The target was UPF0125 protein G3A44_02780 from Betaproteobacteria, with the sequence: MGVNPVLNVTVAYSPVPAQVDQVALRLPAGSTLVQALQASGLPERHGLGPLESLKAGVWMKLRPLDTPLRDQDRVEIYRPLKVDPKEARRQRYRRSKATVAEGERPAA

The starting design was a helical minibinder of 64 residues: QSEREGAEALAAMLAEAPDLPDFAVGLLVEFQDLVRREGLSPSRALAIVRRRFREWRDEYRRQQ

Predicted structure:
Amino acid sequence: MGVNPVLNVTVAYSPVPAQVDQVALRLPAGSTLVQALQASGLPERHGLGPLESLKAGVWMKLRPLDTPLRDQDRVEIYRPLKVDPKEARRQRYRRSKATVAEGERPAA
Amino acid sequence: QSEREGAEALAAMLAEAPDLPDFAVGLLVEFQDLVRREGLSPSRALAIVRRRFREWRDEYRRQQ
Repeated sequence: MGVNPVLNVTVAYSPVPAQVDQVALRLPAGSTLVQALQASGLPERHGLGPLESLKAGVWMKLRPLDTPLRDQDRVEIYRPLKVDPKEARRQRYRRSKATVAEGERPAA
Repeated sequence: QSEREGAEALAAMLAEAPDLPDFAVGLLVEFQDLVRREGLSPSRALAIVRRRFREWRDEYRRQQ
């Protein structure tokens, strides 16, 4: 049967530590990450701002919002960082520099 | 022991790595999946997810 299947996906967001708000969706085949976010109602429920500003991904990997979904995908909305990623990277670079000076070496 | 306590322990661990916020929801969902879908005890599920978090953390920090 050459059926165009419905995707069964979930969308998850953690509004507070240790809690997850998950929504199960049925979407047409070909639906994208942003369409799942919109259909889930989670951005509106949690006041997350415009869809284009969201950081989201699939199976713990950040993905562009136009990423096509697969059946059984788990979509995740990532909360905004408390620490700027560039600032966190800069801080770790300084620590990593000191660690390298202590003889830590990359594997071959 | 309980699913809630396991989720709280995981959240506490993630709070100590503020440069890794992208993992919080994913790790919590993976924890819930192991308990609810695969039937693991919360203690076993937490151990698995902690090990995966350390692997992701180490890889992520190596790339930074």

The site spanned the target's strands and adjoining loops. Binder helix 2 lay across the strands, with V25 against target A12, Y13, S14, E76 and Y78, and V29 against target Q22 and R74. A largely nonpolar target loop carrying P17, A18 and V20 met helices 1 and 2, while target M60, in another loop, met helices 2 and 3. All structures and mutational effects were computed with a predictive model rather than measured. Each mutant was made from, and ranked against, the running best, initially the starting design.

The double mutant E8->V/Q32->Y was a poorer predicted binder. Binder E8 in helix 1 had rested on target A18, and binder Q32 in helix 2 on target V20. The mutant could not be placed reliably on the target. Valine's low helix propensity or tyrosine's bulk may have been responsible, but the two effects could not be separated.

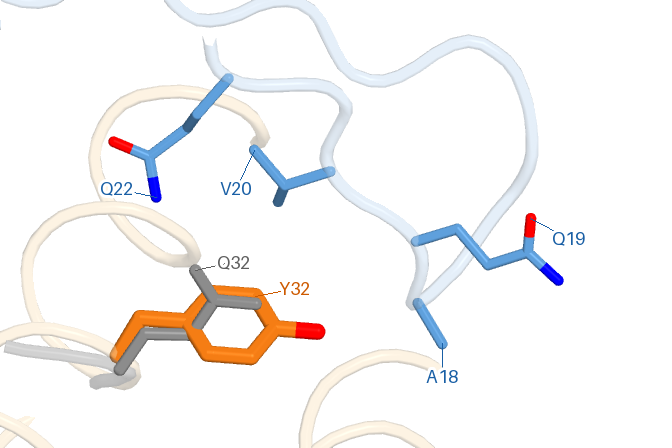
Q32->Y laid onto the earlier pose near target A18, Q19, V20 and Q22, with the old side chain gray, the new one orange and target residues blue. These views use one predicted model apiece and draw its polar contacts as dashes; the text counts only contacts that most of the models share.

V29->E, in helix 2, was computed to be unfavorable. The valine had packed against target Q22 and R74, whereas the glutamate mutant had no dependable binding mode. A nearby arginine does not guarantee a useful salt bridge, and the cost of partly burying a carboxylate may have outweighed any attraction.

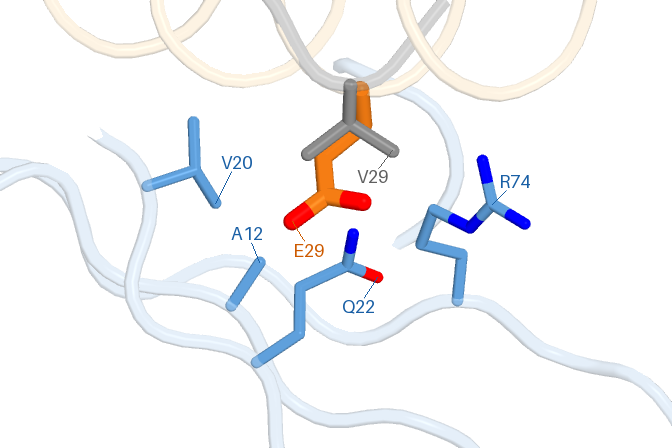
V29->E superimposed on the earlier pose, with target A12, V20, Q22 and R74.

The mutation D19->N was predicted to be deleterious. D19, in the binder loop before helix 2, had formed a salt bridge with target R92. Asparagine has nearly the same shape but no charge, so loss of that pairing was a plausible cause, although the mutant's own contacts were uncertain.

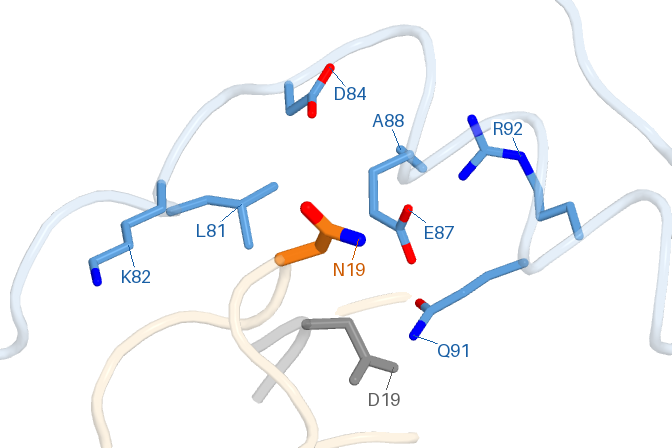
D19->N with target residues including E87, A88, Q91 and R92.

The A11->L mutant was expected to be a weaker binder. In helix 1, the alanine had fitted against target P17 and A18; with leucine, no convincing arrangement of the complex emerged. The helix probably approached this loop too closely to admit a larger side chain.

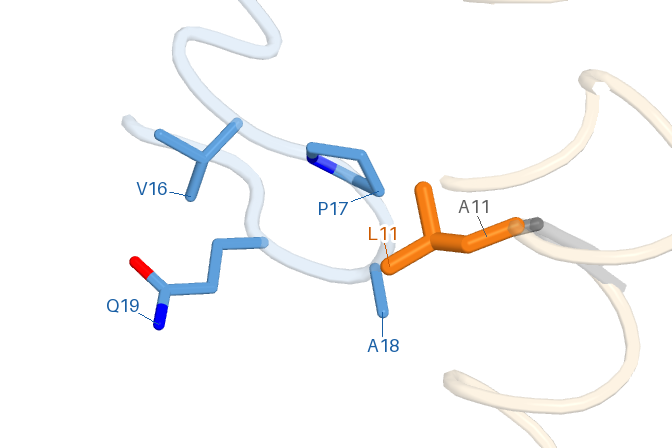
A11->L laid onto the earlier pose beside target V16, P17, A18 and Q19.

R61->V was predicted to be neutral and was not retained. Neither side chain at this helix 3 position kept a steady contact with the target. Elsewhere, binder V29 picked up a contact with target V20, without appreciable benefit.

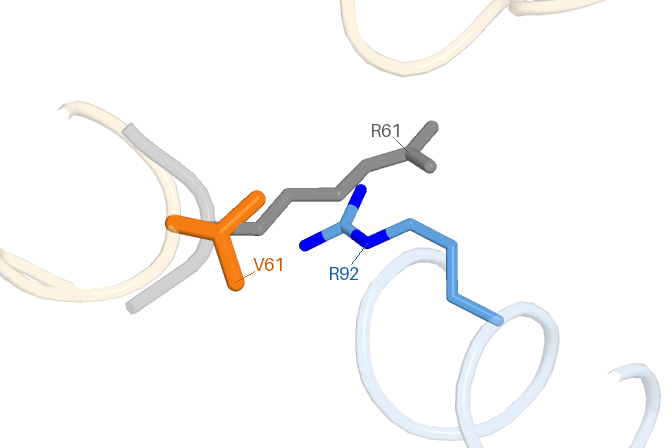
R61->V and target R92, with the old binder laid onto the new pose.

L28->Y gave a better predicted binder and became the running best. The leucine in helix 2 had touched target A18 and V20. Tyrosine kept those contacts, reached target S14 and P17, and formed a hydrogen bond to the backbone of target A18. A broad ring tipped with a hydroxyl seemed well suited to a loop offering both nonpolar surface and exposed backbone. Nearby, binder V29 gained contact with target V20, while binder A11 lost its contact with target A18.

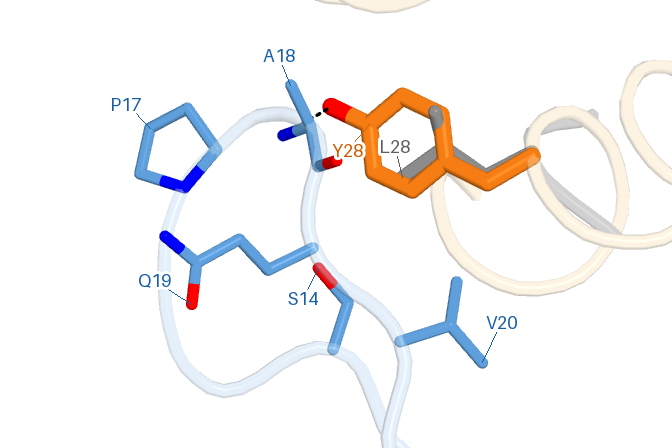
L28->Y with target S14, P17, A18, Q19 and V20.

On this background, V29->E/E30->I was far inferior by the score. Binder V29 had packed against target V20, Q22 and R74, and in the running best binder E30 formed a salt bridge with that arginine. The mutant's placement was uncertain. Exchanging the nonpolar and acidic positions probably mismatched both with their surroundings. V29->E had already been unfavorable alone, but the contribution of E30->I was not isolated.

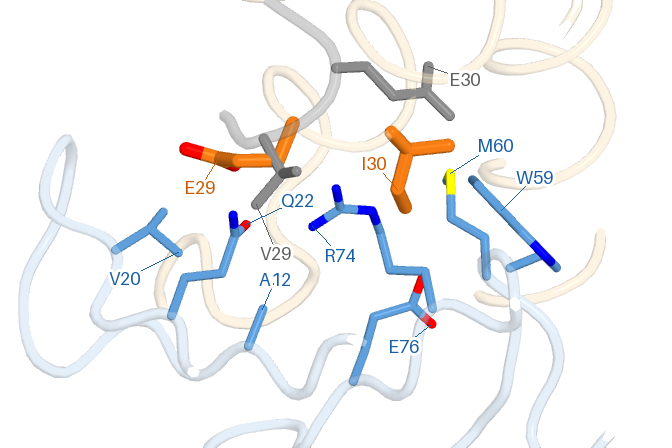
V29->E/E30->I with target residues including V20, Q22, M60 and R74.

G26->R was computed to be strongly unfavorable. The glycine, in helix 2, had only grazed target M60, R74 and E76, and the arginine mutant yielded no trustworthy complex. Sparse contacts at a glycine need not mean that there is empty space, since the lack of a side chain may be what lets a helix lie close.

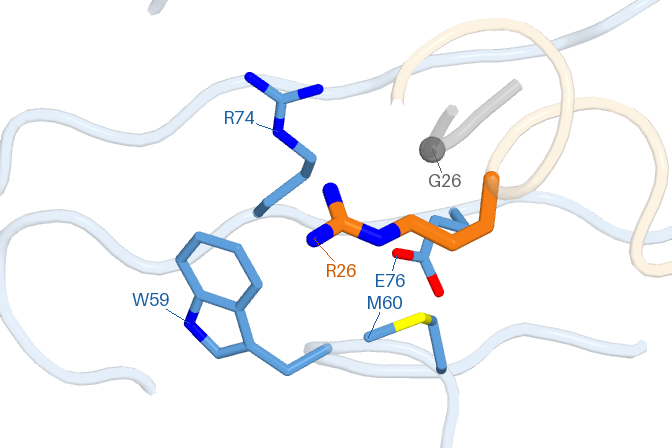
G26->R with target W59, M60, R74 and E76.

The Y28->W mutant was expected to be a weaker binder, and its position on the target was poorly defined. Tryptophan is aromatic too, but it is wider and lacks the hydroxyl. It presumably could not reproduce the tyrosine's fit against target S14, P17, A18 and V20, or its hydrogen bond to the loop backbone.

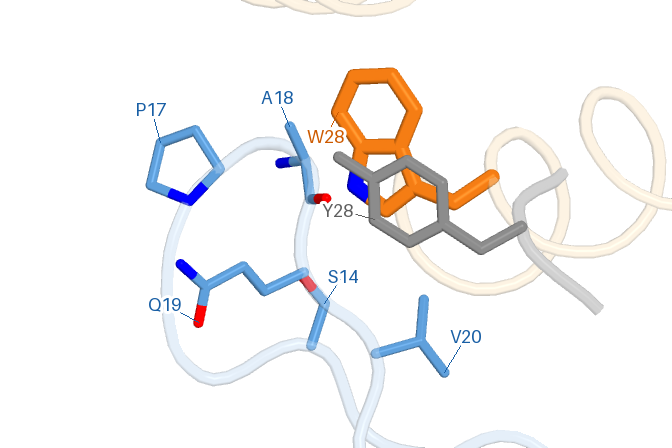
Y28->W beside target S14, P17, A18, Q19 and V20.

G26->Y produced a much poorer predicted binder. The glycine's light touch on target M60, R74 and E76 gave way to no reliable set of contacts. Tyrosine is uncharged, so its resemblance to arginine in outcome pointed to bulk as the likely problem.

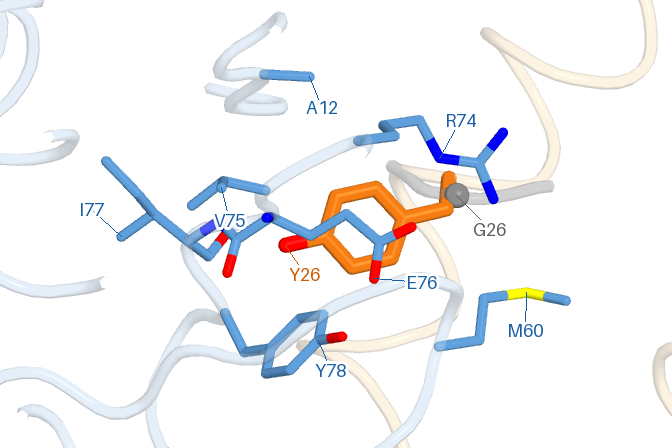
G26->Y superimposed on the earlier pose, with target residues including M60, R74, E76 and Y78.

G26->M was predicted to be highly deleterious. Methionine is flexible and might in principle have settled against target M60, but this mutant also lacked a credible docked structure. Even an adaptable nonpolar chain appeared too large for the glycine's place.

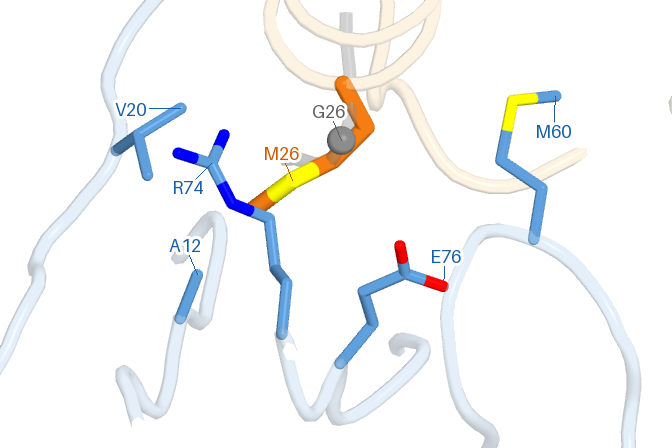
G26->M with target A12, V20, M60, R74 and E76.

At the neighboring helix 2 position, L27->M was inferior by the score. Both leucine and methionine packed against target M60, so the contacts did not explain the difference.

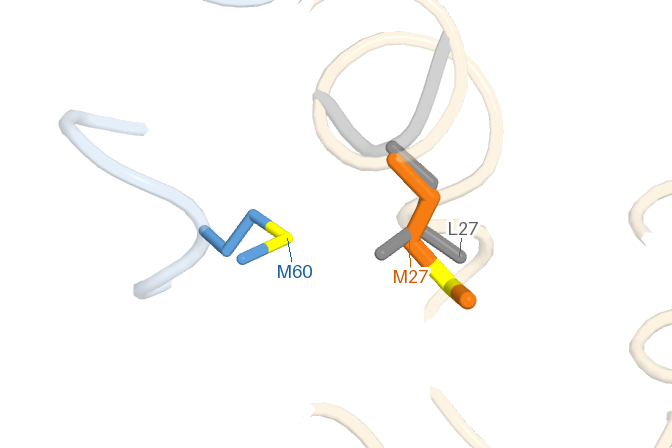
L27->M beside target M60.

A11->L, now made in the presence of Y28, was computed to be strongly unfavorable. Binder A11 packed only against target P17 in the running best, yet enlarging it again left the binding mode unresolved. The loss on both backgrounds supported the inference that space here was tight.

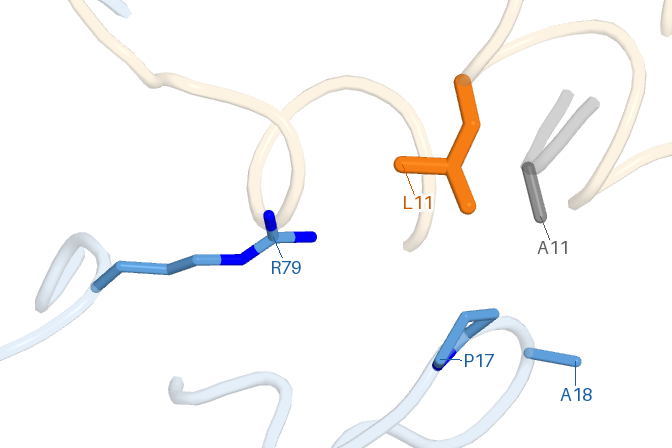
A11->L with target P17, A18 and R79.

The A11->M/Y28->F mutant was expected to be a far weaker binder. It put a longer side chain where alanine had met target P17, and removed the hydroxyl from the tyrosine that had hydrogen-bonded to target A18. No new contacts could be assigned with confidence. Either crowding or the missing hydrogen bond could have mattered, and neither mutation was examined alone.

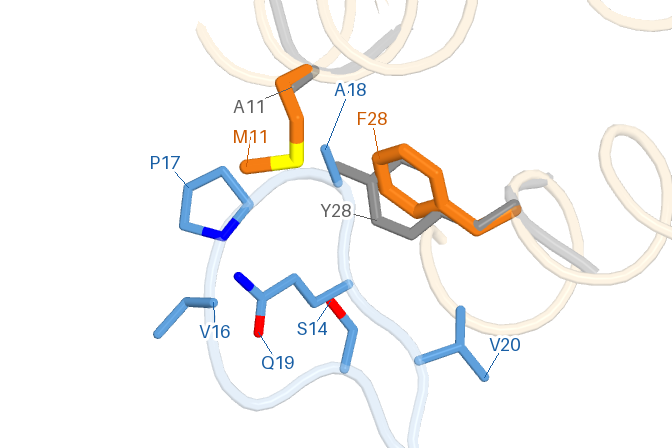
A11->M/Y28->F laid onto the earlier pose, with target residues including S14, P17, A18 and V20.

A7->M was predicted to be beneficial and joined Y28 in the running best. Both the old and new side chains in helix 1 lay against target A18, while binder Y28 lost its contact with target P17. Methionine may have covered the target alanine more fully, but the contacts alone did not account for the gain.

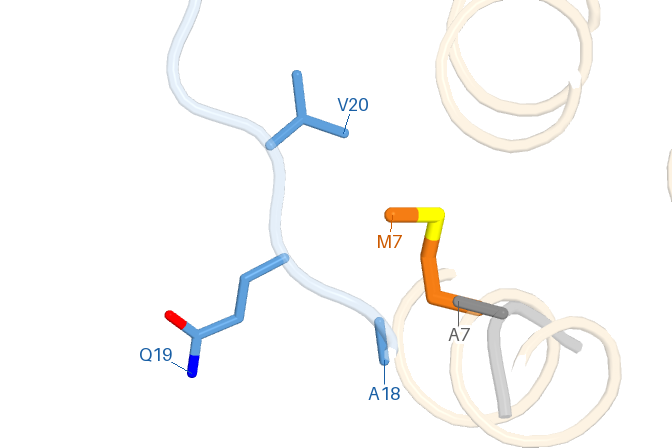
A7->M with target A18, Q19 and V20.

M7->F/D33->Q was a much poorer predicted binder. Phenylalanine still packed against target A18. In helix 2, binder D33 had by now only a marginal contact with target R74, and glutamine formed a hydrogen bond to it. These contacts offered no clear explanation. The rigid ring may have fitted less well, or the negative charge may have been useful even without close pairing.

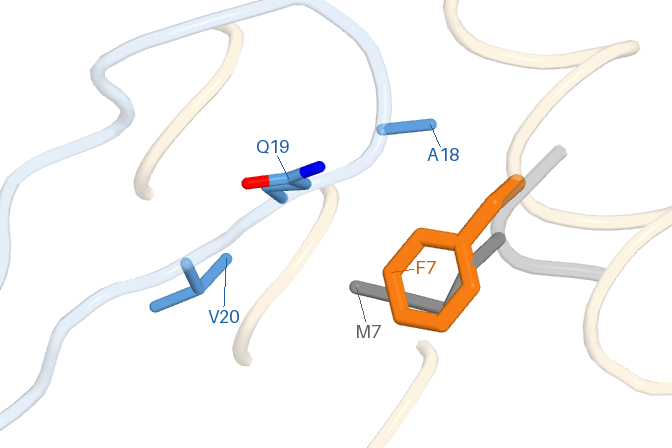
The M7->F mutation with target A18, Q19 and V20.

P21->E/D22->P, at the start of helix 2, was far superior by the score, and both mutations were carried into the running best. Binder P21 had merely brushed target L81, while binder D22 had packed against target R79 and formed a salt bridge with it. In the mutant, E21 took over the salt bridge, and the backbone of P22 formed a hydrogen bond with the backbone of target R79. Binder V25 gained contact with target V20 and binder Y28 regained target P17, although binder E30 lost its salt bridge to target R74.

Proline has no amide hydrogen, so its carbonyl must have been the acceptor. It is well tolerated in the first turn of a helix and may have held the backbone in a suitable shape while glutamate supplied the charge. The gain could be assigned only to the pair.

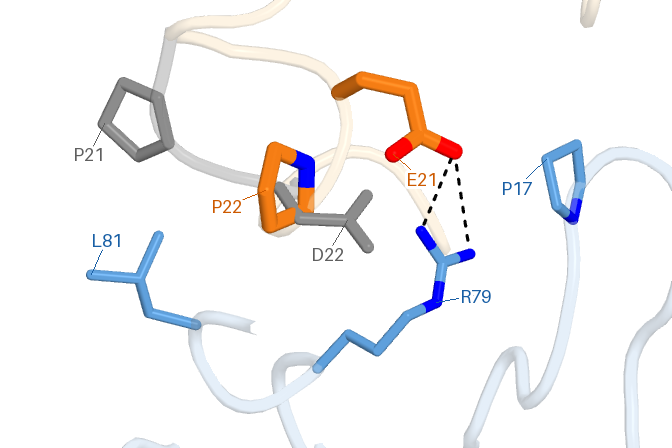
P21->E/D22->P with target P17, R79 and L81.

G26->P was predicted to be severely deleterious. Unlike glycine, proline packed against target M60 and E76, but other interactions disappeared: the backbone hydrogen bond between binder P22 and target R79, and the contacts of binder F23 with target Y78 and binder V25 with target V20. As with the other replacements for G26, added bulk probably displaced the helix, and a proline beyond the first turn may also have distorted it.

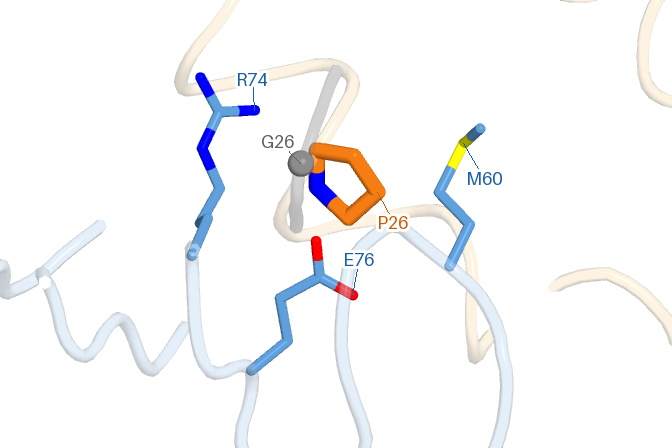
G26->P with target M60, R74 and E76.

R52->D, in helix 3, was computed to be neutral and was not kept. Neither residue had a persistent partner on the target, which probably explained why a charge reversal was tolerated. Binder V25 lost its contact with target V20 at no evident cost.

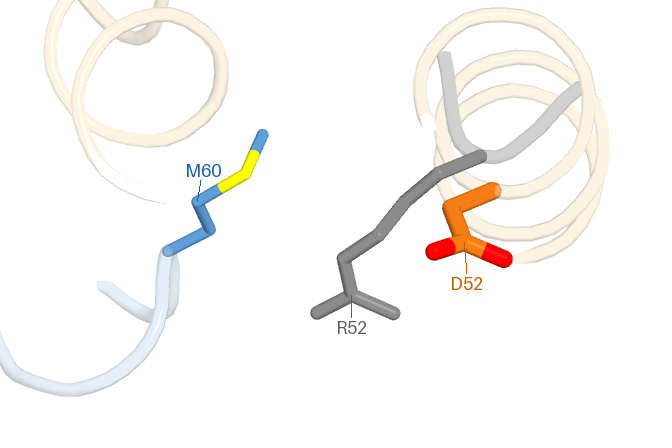
R52->D with target M60.

The best design overall carried A7->M/P21->E/D22->P/L28->Y and was a far better predicted binder than the start, with a confidently modelled interface. Its sequence was: QSEREGMEALAAMLAEAPDLEPFAVGLYVEFQDLVRREGLSPSRALAIVRRRFREWRDEYRRQQ

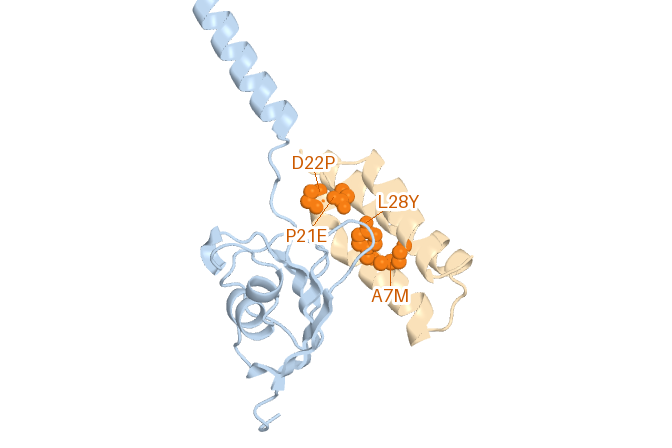
The whole final complex, with the target pale blue, the binder pale orange and the side chains that differ from the start as orange spheres.

Taken together, the predictions favored a binder whose helix 2 lay close against the target's strands, with compact nonpolar side chains at V25 and V29 and no side chain at G26. At the target loop from S14 to V20, they favored tyrosine at binder position 28 for packing and a hydrogen bond to the backbone, methionine at position 7 and a small alanine at position 11. At target R79, the preferred arrangement paired an acidic binder E21 with the backbone hydrogen bond of P22, while binder F23 rested on target Y78. Binder L27 and W56 packed against target M60, the tryptophan also hydrogen-bonding to its backbone, and binder E59 formed a salt bridge with target K61. The roles of binder F23, V25, W56 and E59 rested on modelled contacts alone, since none was mutated.

The predictions disfavored added bulk at binder positions 11 and 26, glutamate at 29, tryptophan at 28 and methionine at 27. Removing the charge of binder D19 was also unfavorable in the starting design, although its salt bridge was not part of the final interface. The mutations at binder positions 52 and 61, which had no steady contact with the target, made little predicted difference.